Biochemist: The target is the LysM domain-containing protein from Paenibacillus, possibly just one domain of it, numbered straight along the chain: MIMLMKHRVSIYALIVFTLLSVVIWRNGQSDFNNVQWEQYVVGSGDTLWSIAKMSNVEEDTRDIIAVMQDHNDMKSVDLHPGDVVLYPVSK
The starting binder is a nanobody, also numbered sequentially rather than by an antibody scheme: EVKLVESGGGLVQPGGSLRLSCAASGSVSSIRDMGWYRQTPGKQRDLVADISRRGYTYYGDSVKGRFTISRDNTKNTVYLQMNSLKPEDTAVYYCYGDRRGRPPYWGQGTQVTVSS

Structure prediction before any mutation:
């Protein structure tokens, strides 16, 4: 508030910076907007890594694992046979 | 087509070290991860180590803390540093190149023997 009262140019700079930051944030997101989420029933010996390797998405394996953890609302990487895990597939 | 050529295998005493190399040539842009599996006669191939293009590593449980995988993307080459080798590490080590949800490319394999 005090900063805004001192400079009209500072108000424009803050607005422009905020808008650019939102655009950069959206452009910096992993490109998973154009993916489908397939169900996979966890088998004995499966890991989050091995399931991520089934994905055909053109992203780094690290990013695929991270988005899978977020999408499946995982608190840990522990998987049990019979669990259902969603993994990304590009069409 | 992709060709994977392993090198660096051999005979070593328990507690010793070896460094494997695997160079990829051909249509290397199709490779996502590179890594190593190993196989003893009569058994399925077991994961040893995997490394992504950006350096994310994943290790099999039996080698964590002893083996280190690294990658040089400018040479399309993956390296496996094997320390504190044990007799149970004796196997044929296969380099592989991952193809995003398709069967990987495989090398011909290199023998590693750990014996006193």
């Amino acid at each position: 508030m005090i900063m805004l009262m001192k400079h009209r140019v500072s108000i424009y700079a803050l607005i422009v910076f905020t808008l650019l930051s939102v655009v950069i944030w959206r452009n910096g997101q992993s490109d998973f907007n154009n993916v489908q989420w397939e169900q996979y029933v966890v088998g004995s010996g499966d890991t989050l890594w091995s399931i991520a390797k089934m994905s055909n998405v053109e992203e780094d394996t690290r990013d695929i694992i991270a988005v899978m953890q977020d999408h499946n609302d995982m608190k840990s990487v522990d998987l049990h046979p019979g669990d259902v895990v969603l993994y990304p597939v590009s069409k | 087509e992709v060709k994977l050529v392993e090198s660096g295998g051999g005979l070593v005493q328990p507690g010793g070290s070896l460094r494997l190399s695997c160079a990829a040539s051909g249509s290397v842009s199709s490779i996502r991860d590179m890594g190593w599996y190993r196989q003893t006669p009569g058994k399925q191939r077991d994961l040893v180590a995997d490394i992504s293009r950006r350096g994310y590593t994943y290790y099999g449980d039996s080698v964590k803390g002893r083996f280190t995988i690294s990658r040089d993307n400018t040479k399309n080459t993956v390296y496996l540093q094997m320390n504190s080798l044990k007799p149970e590490d004796t196997a044929v080590y296969y380099c592989y190149g991952d193809r995003r949800g398709r069967p990987p490319y495989w090398g011909q394999g290199t023998q590693v023997t750990v014996s006193s």
All the structures and binding outcomes we discuss are computed, and none has been measured. First, S52G/R53P/G55P, three substitutions in CDR2. Does this mutant retain, exceed or fall short of the template's binding?

Structural biologist: It falls far short, by prediction. In the template, Ser52 hydrogen-bonds to the target's Asp60, while Arg53 and Gly55 only graze Asp60 and Arg62. With the mutant, the model can't settle on a placement against the target. Glycine has no side chain to replace serine's hydrogen bond, and two prolines probably stiffen the loop, but the three changes can't be separated here. The template stays as it was.

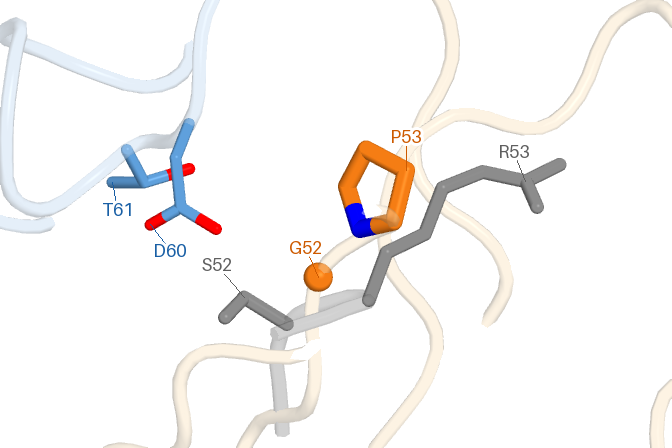
Close-up of S52G and R53P with the target's Asp60 and Thr61; the old side chains are gray, the new ones orange and the target's residues blue. Only one of the repeated predictions is pictured each time, with dashes for its possible hydrogen bonds; the text follows the consensus of the predictions, so the two can differ.

Biochemist: Next is Y56W, also in CDR2. Is it true that it would leave binding unaffected?

Structural biologist: No, predicted binding rises. Tyr56 packs against the target's Arg62 and Ile65. Trp56 keeps both and adds the target's Trp49. The likely reason is size: a larger aromatic ring covers more of this mostly greasy patch. Y56W goes into the template.

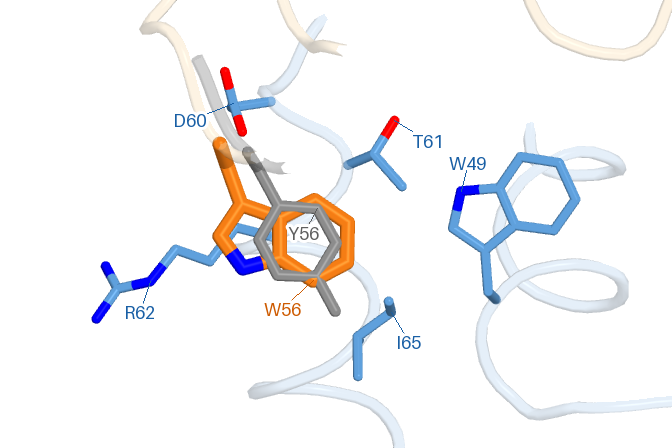
Close-up of Y56W with the target's Trp49, Asp60, Thr61, Arg62 and Ile65.

Biochemist: Tyr58, near the end of CDR2, packs on the target's Trp49. Would Y58Q strengthen the grip?

Structural biologist: No, the grip is predicted to weaken. Gln58 still rests on Trp49, but elsewhere the binder's Asp98 loses its packing and salt bridge with the target's Lys53, and Asp33 only gains some packing there. I'd infer that a polar, non-aromatic chain is a poorer partner for tryptophan. The template keeps Tyr58.

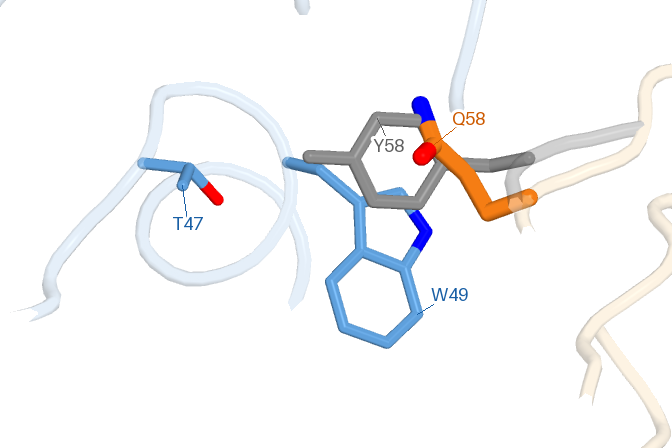
Close-up of Y58Q with the target's Thr47 and Trp49.

Biochemist: Suppose someone swapped in R53N, in the middle of CDR2. Would that be an upgrade?

Structural biologist: No, a downgrade in the predictions. Neither Arg53 nor Asn53 does more than brush the target's Asp60. Around them, contacts reshuffle: Arg32 gains a salt bridge with the target's Glu58 as Arg100 loses its own, and Gly101 gives up a backbone hydrogen bond with the target's Lys53. Losing a positive charge near acidic Asp60 may contribute. The substitution is dropped.

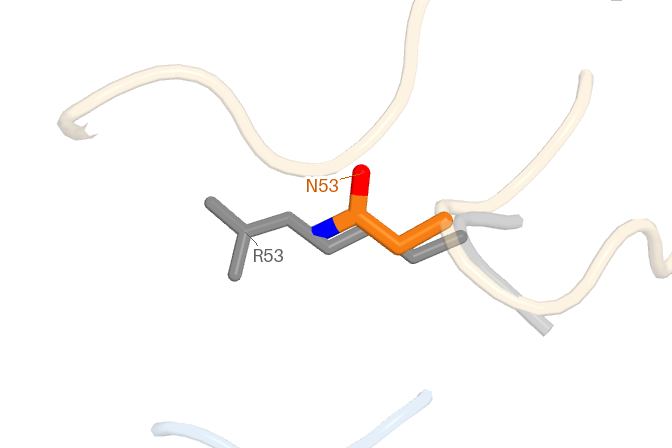
Close-up of R53N; no target residue is close enough to be drawn.

Biochemist: Back to Ser52, this time alone: S52N. Does it match the template, beat it or fall short?

Structural biologist: It falls far short, as modelled. Ser52's hydrogen bond to the target's Asp60 is no longer seen, because the mutant has no reliable pose. Asparagine can also hydrogen-bond, so polarity alone isn't enough; its extra bulk is the likelier problem. Ser52 stays.

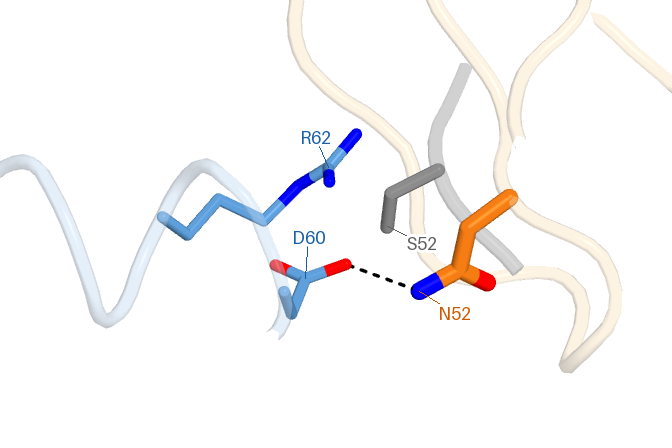
Close-up of S52N with the target's Asp60 and Arg62.

Biochemist: Asp50 opens CDR2. Would D50V leave binding unaffected?

Structural biologist: No, binding is predicted to drop. Asp50 packs on the target's Trp49 and forms a salt bridge with its Lys53. Val50 keeps the packing but, being uncharged, can't make the salt bridge. Asp33 also swaps its own salt bridge with Lys53 for a hydrogen bond to Trp49, and Tyr58 comes off that tryptophan. Weaker charge pairing with Lys53 is a reasonable explanation. The template is unchanged.

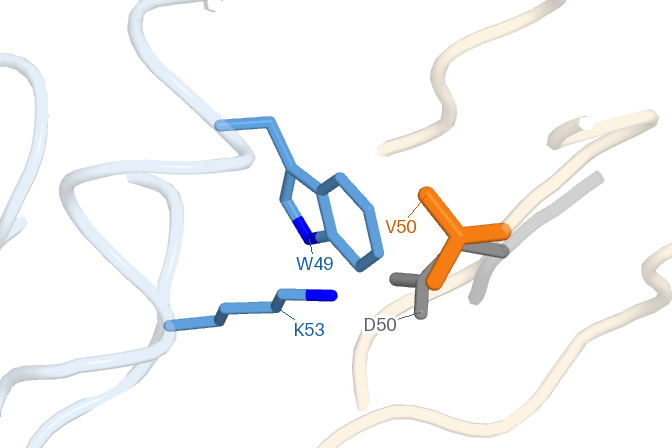
Close-up of D50V with the target's Trp49 and Lys53.

Biochemist: Asp98, in CDR3, also reaches Lys53 on the target. Does D98G tighten the hold?

Structural biologist: No, it weakens it greatly, according to the model. Asp98 packs on Lys53 and pairs with its charge. Glycine has no side chain to do either, and the mutant no longer docks in a dependable way. The lost negative charge is the simplest inference. Asp98 remains.

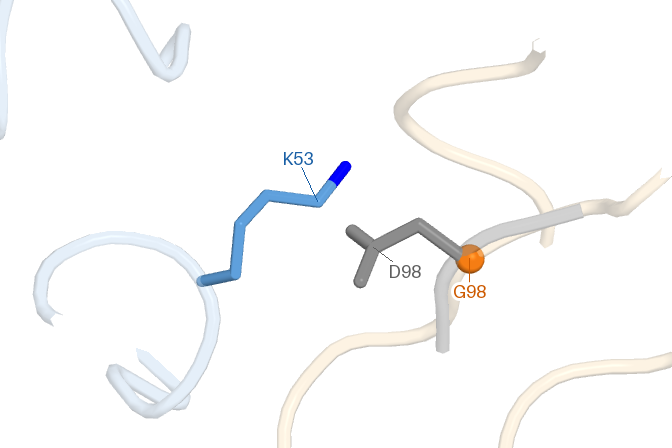
Close-up of D98G, with the mutant laid onto the earlier design's pose, and the target's Lys53.

Biochemist: And D33Y in CDR1: an upgrade or not?

Structural biologist: A severe downgrade, by prediction. Asp33 has a salt bridge with the target's Lys53 and a hydrogen bond to its Thr61. Tyrosine is bulkier and carries no negative charge to pair with the lysine, which probably explains why no trustworthy complex forms. The template holds.

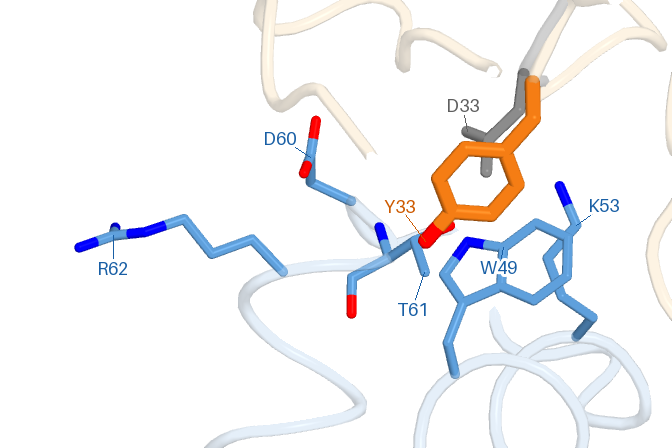
Close-up of D33Y, with the mutant laid onto the earlier design's pose, and the target's Trp49, Lys53, Asp60, Thr61 and Arg62.

Biochemist: Now a triple: S52H/W56Y/R100L, two substitutions in CDR2 and one in CDR3. How does it compare with the template?

Structural biologist: It is predicted to fall far short. At stake are Ser52's hydrogen bond to the target's Asp60, Trp56's packing on Trp49, Arg62 and Ile65, and Arg100's salt bridge with Glu58 plus its packing on Asn56 and Glu58. The mutant's placement is too uncertain to say which survive. Leucine can't replace arginine's charge, but the blame can't be divided among the three. None is kept.

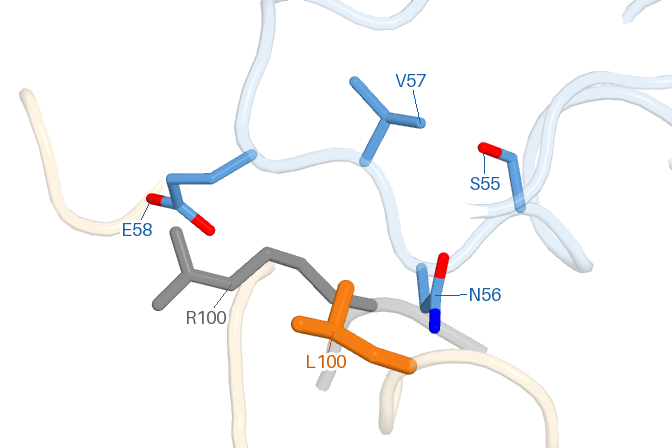
Close-up of R100L with the target's Ser55, Asn56, Val57 and Glu58.

Biochemist: Position 58 again, with Y58D. Is binding unaffected?

Structural biologist: No, it drops sharply in the predictions. Tyr58 packs on the target's Trp49, and with aspartate the modelled interface isn't credible. A short, charged side chain is presumably a bad exchange for an aromatic ring against tryptophan. Tyr58 stays.

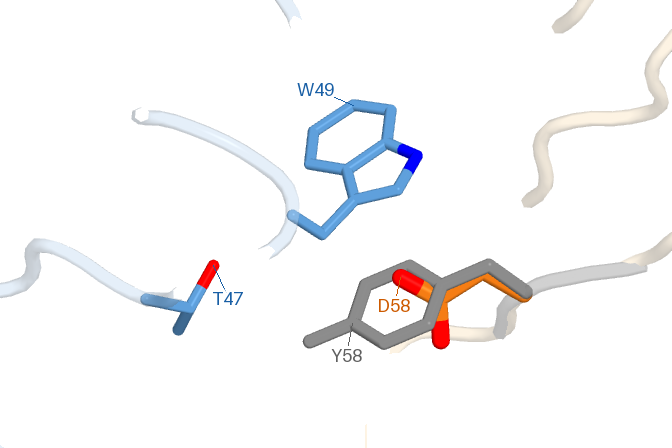
Close-up of Y58D, with the mutant laid onto the earlier design's pose, and the target's Thr47 and Trp49.

Biochemist: Another triple, D33L/Y58N/R100K, spans all three CDRs. Would it strengthen the grip?

Structural biologist: No, it is expected to weaken it badly, and again there is no dependable pose. Leu33 can't form Asp33's salt bridge with the target's Lys53, and Asn58 lacks the ring that packs on Trp49. Lys100 at least keeps the positive charge that Arg100 offers Glu58. The result belongs to the set, not to any one member. The template is untouched.

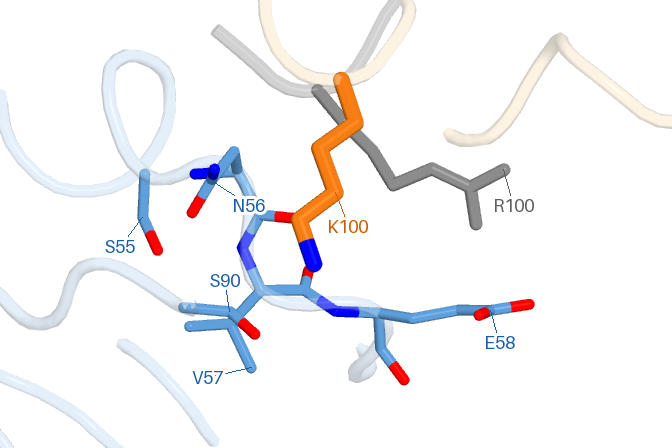
Close-up of R100K, with the mutant laid onto the earlier design's pose, and the target's Ser55, Asn56, Val57, Glu58 and Ser90.

Biochemist: Arg32, in CDR1, hydrogen-bonds to the backbone of the target's Lys53, Ser55 and Val57. Suppose someone swapped in R32H. Is that an upgrade?

Structural biologist: Yes, a predicted upgrade. His32 gives up those backbone bonds and instead packs on the target's Glu58 and hydrogen-bonds to it. Arg100 loses its salt bridge with Glu58 but gains packing on Val57 and a hydrogen bond to its backbone, while ending up near the like-charged Lys53. With gains and losses this mixed, the contacts don't really explain the improvement. The template now carries Y56W and R32H.

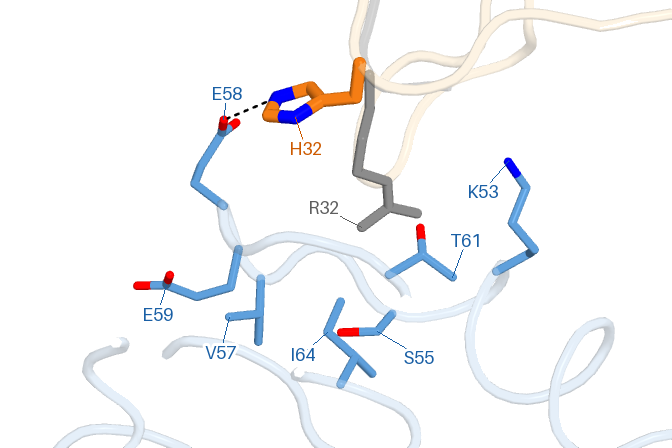
Close-up of R32H with the target's Lys53, Ser55, Val57, Glu58, Glu59, Thr61 and Ile64.

Biochemist: Then R54K, in CDR2. Does it retain the new template's binding, exceed it or fall short?

Structural biologist: It retains it, as far as the predictions can tell. Arg54 packs on the target's Asp60 and has a salt bridge with Asp63. Lys54 keeps both, and adds packing on Arg62 and backbone hydrogen bonds to Asp60 and Arg62. Asp98, though, loses its packing on Lys53. The preserved positive charge is the likely reason so little changes. With no clear gain, the substitution isn't carried forward.

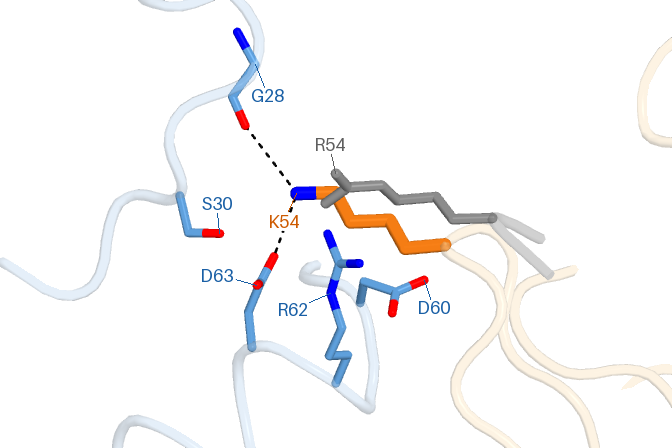
Close-up of R54K with the target's Gly28, Ser30, Asp60, Arg62 and Asp63.

Biochemist: D33E keeps the acid and lengthens the side chain. Is binding unaffected?

Structural biologist: No, predicted binding drops heavily. Glu33 still pairs with the target's Lys53 and hydrogen-bonds to Thr61, yet it now sits near the like-charged Asp60. Nearby, Ser52 loses its hydrogen bond to Asp60, Arg54 its packing there, and Trp56 its packing on Ile65. The extra length seems to disturb the neighbors. Asp33 stays.

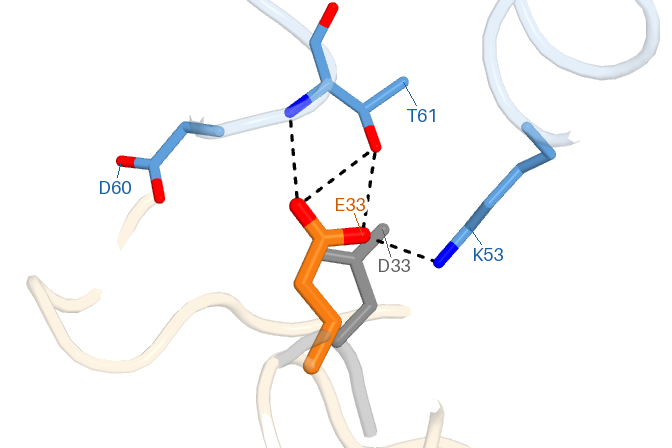
Close-up of D33E with the target's Lys53, Asp60 and Thr61.

Biochemist: Trp56 now packs on the target's Trp49, Thr61, Arg62 and Ile65. Would W56Q improve the hold?

Structural biologist: No, it is predicted to loosen it greatly, and the model loses confidence in the complex. Glutamine is polar and has no ring, so it probably can't replace tryptophan's broad packing. The template keeps Trp56.

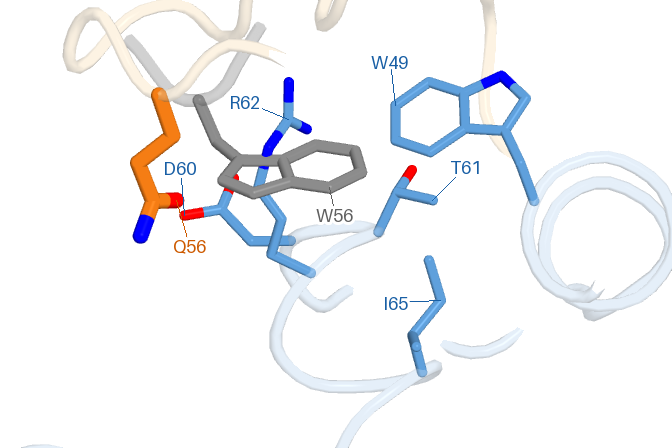
Close-up of W56Q with the target's Trp49, Asp60, Thr61, Arg62 and Ile65.

Biochemist: Gly101, in CDR3, lightly contacts the target's Ser55 and Asn56. Would G101P be an upgrade?

Structural biologist: No, a large downgrade by prediction. Pro101 has no lasting contact with the target, and the neighboring Arg100 loses its packing on Val57 and Glu58. Proline is more rigid than glycine, so the loop may no longer present Arg100 well. Gly101 is retained.

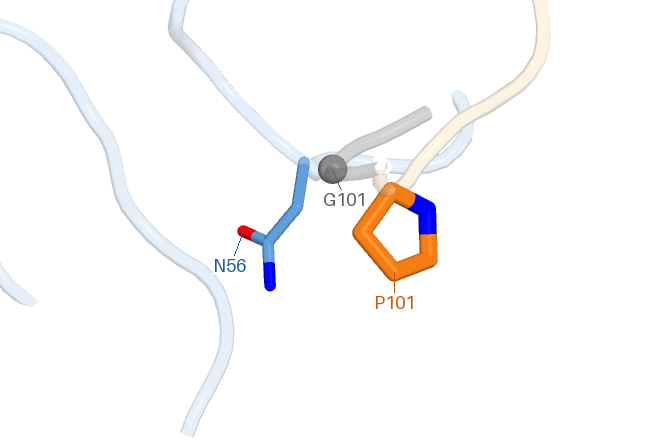
Close-up of G101P with the target's Asn56.

Biochemist: One more CDR2 triple: R54K/G55A/Y58F. How does this mutant fare against the template?

Structural biologist: It exceeds it, in the predictions. Lys54 keeps its salt bridge with the target's Asp63 and packs on Asp60, Arg62 and Asp63. Neither Gly55 nor Ala55 has a steady contact. Phe58 holds on to Trp49 and adds Thr47, as might be expected of a ring without tyrosine's polar hydroxyl. R54K alone made no clear difference, so the gain may come from G55A, Y58F or the combination; nothing isolates it. All three join the template.

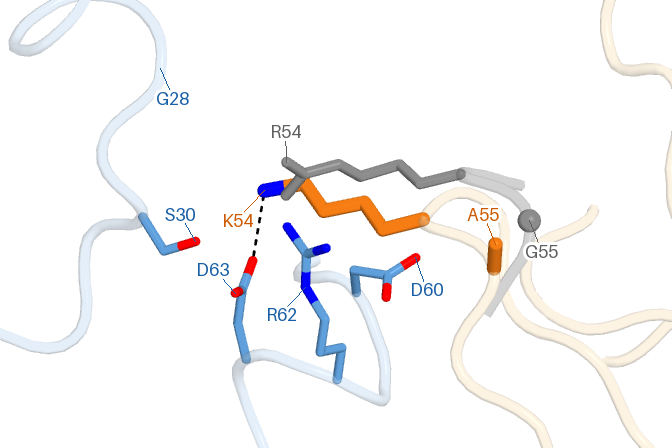
Close-up of R54K and G55A with the target's Gly28, Ser30, Asp60, Arg62 and Asp63.

Biochemist: And R53K, on that template: would binding change?

Structural biologist: Essentially not, by prediction. The backbone of residue 53 hydrogen-bonds to the target's Asp60 with either side chain, and both carry a positive charge. Trp56 picks up packing on Thr61, without a clear benefit. Arg53 stays.

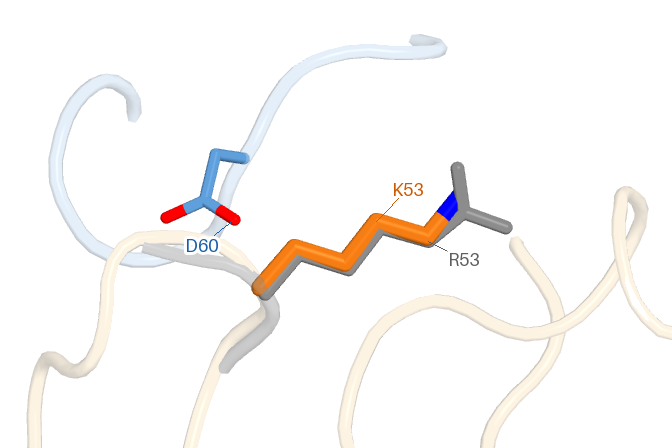
Close-up of R53K with the target's Asp60.

Biochemist: So which design finishes best?

Structural biologist: The template with R32H, R54K, G55A, Y56W and Y58F. It is predicted to bind far better than the start, with moderate confidence in its modelled interface. Its sequence: EVKLVESGGGLVQPGGSLRLSCAASGSVSSIHDMGWYRQTPGKQRDLVADISRKAWTFYGDSVKGRFTISRDNTKNTVYLQMNSLKPEDTAVYYCYGDRRGRPPYWGQGTQVTVSS

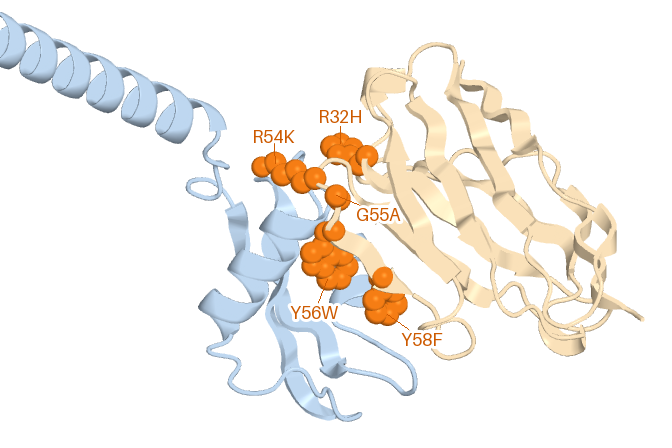
The whole final complex, with the target in pale blue, the binder in pale orange, and the side chains that differ from the start as orange spheres.

Biochemist: What does this target want from a binder, then?

Structural biologist: The predictions favor acids facing the target's Lys53: Asp33, Asp50 and Asp98. At 33 the length matters too, since glutamate does badly despite keeping the charge. They also favor flat aromatics on the patch around Trp49: tryptophan at 56, reaching Arg62 and Ile65, and tyrosine or phenylalanine at 58. Polar or acidic replacements there are best avoided.

Biochemist: And the rest of the interface?

Structural biologist: Near Asp60 and Asp63, position 52 favors a small serine, and position 54 accepts either arginine or lysine. Position 53 also tolerates both, but not asparagine. Histidine suits position 32, beside Glu58, for reasons the contacts leave open. Arg100 reaches the stretch from Asn56 to Thr61, but its replacements appear only within failed triples, so its own weight is uncertain. Keep Gly101, and be wary of proline in these loops: it fails there on its own, while in CDR2 it was tried only alongside S52G.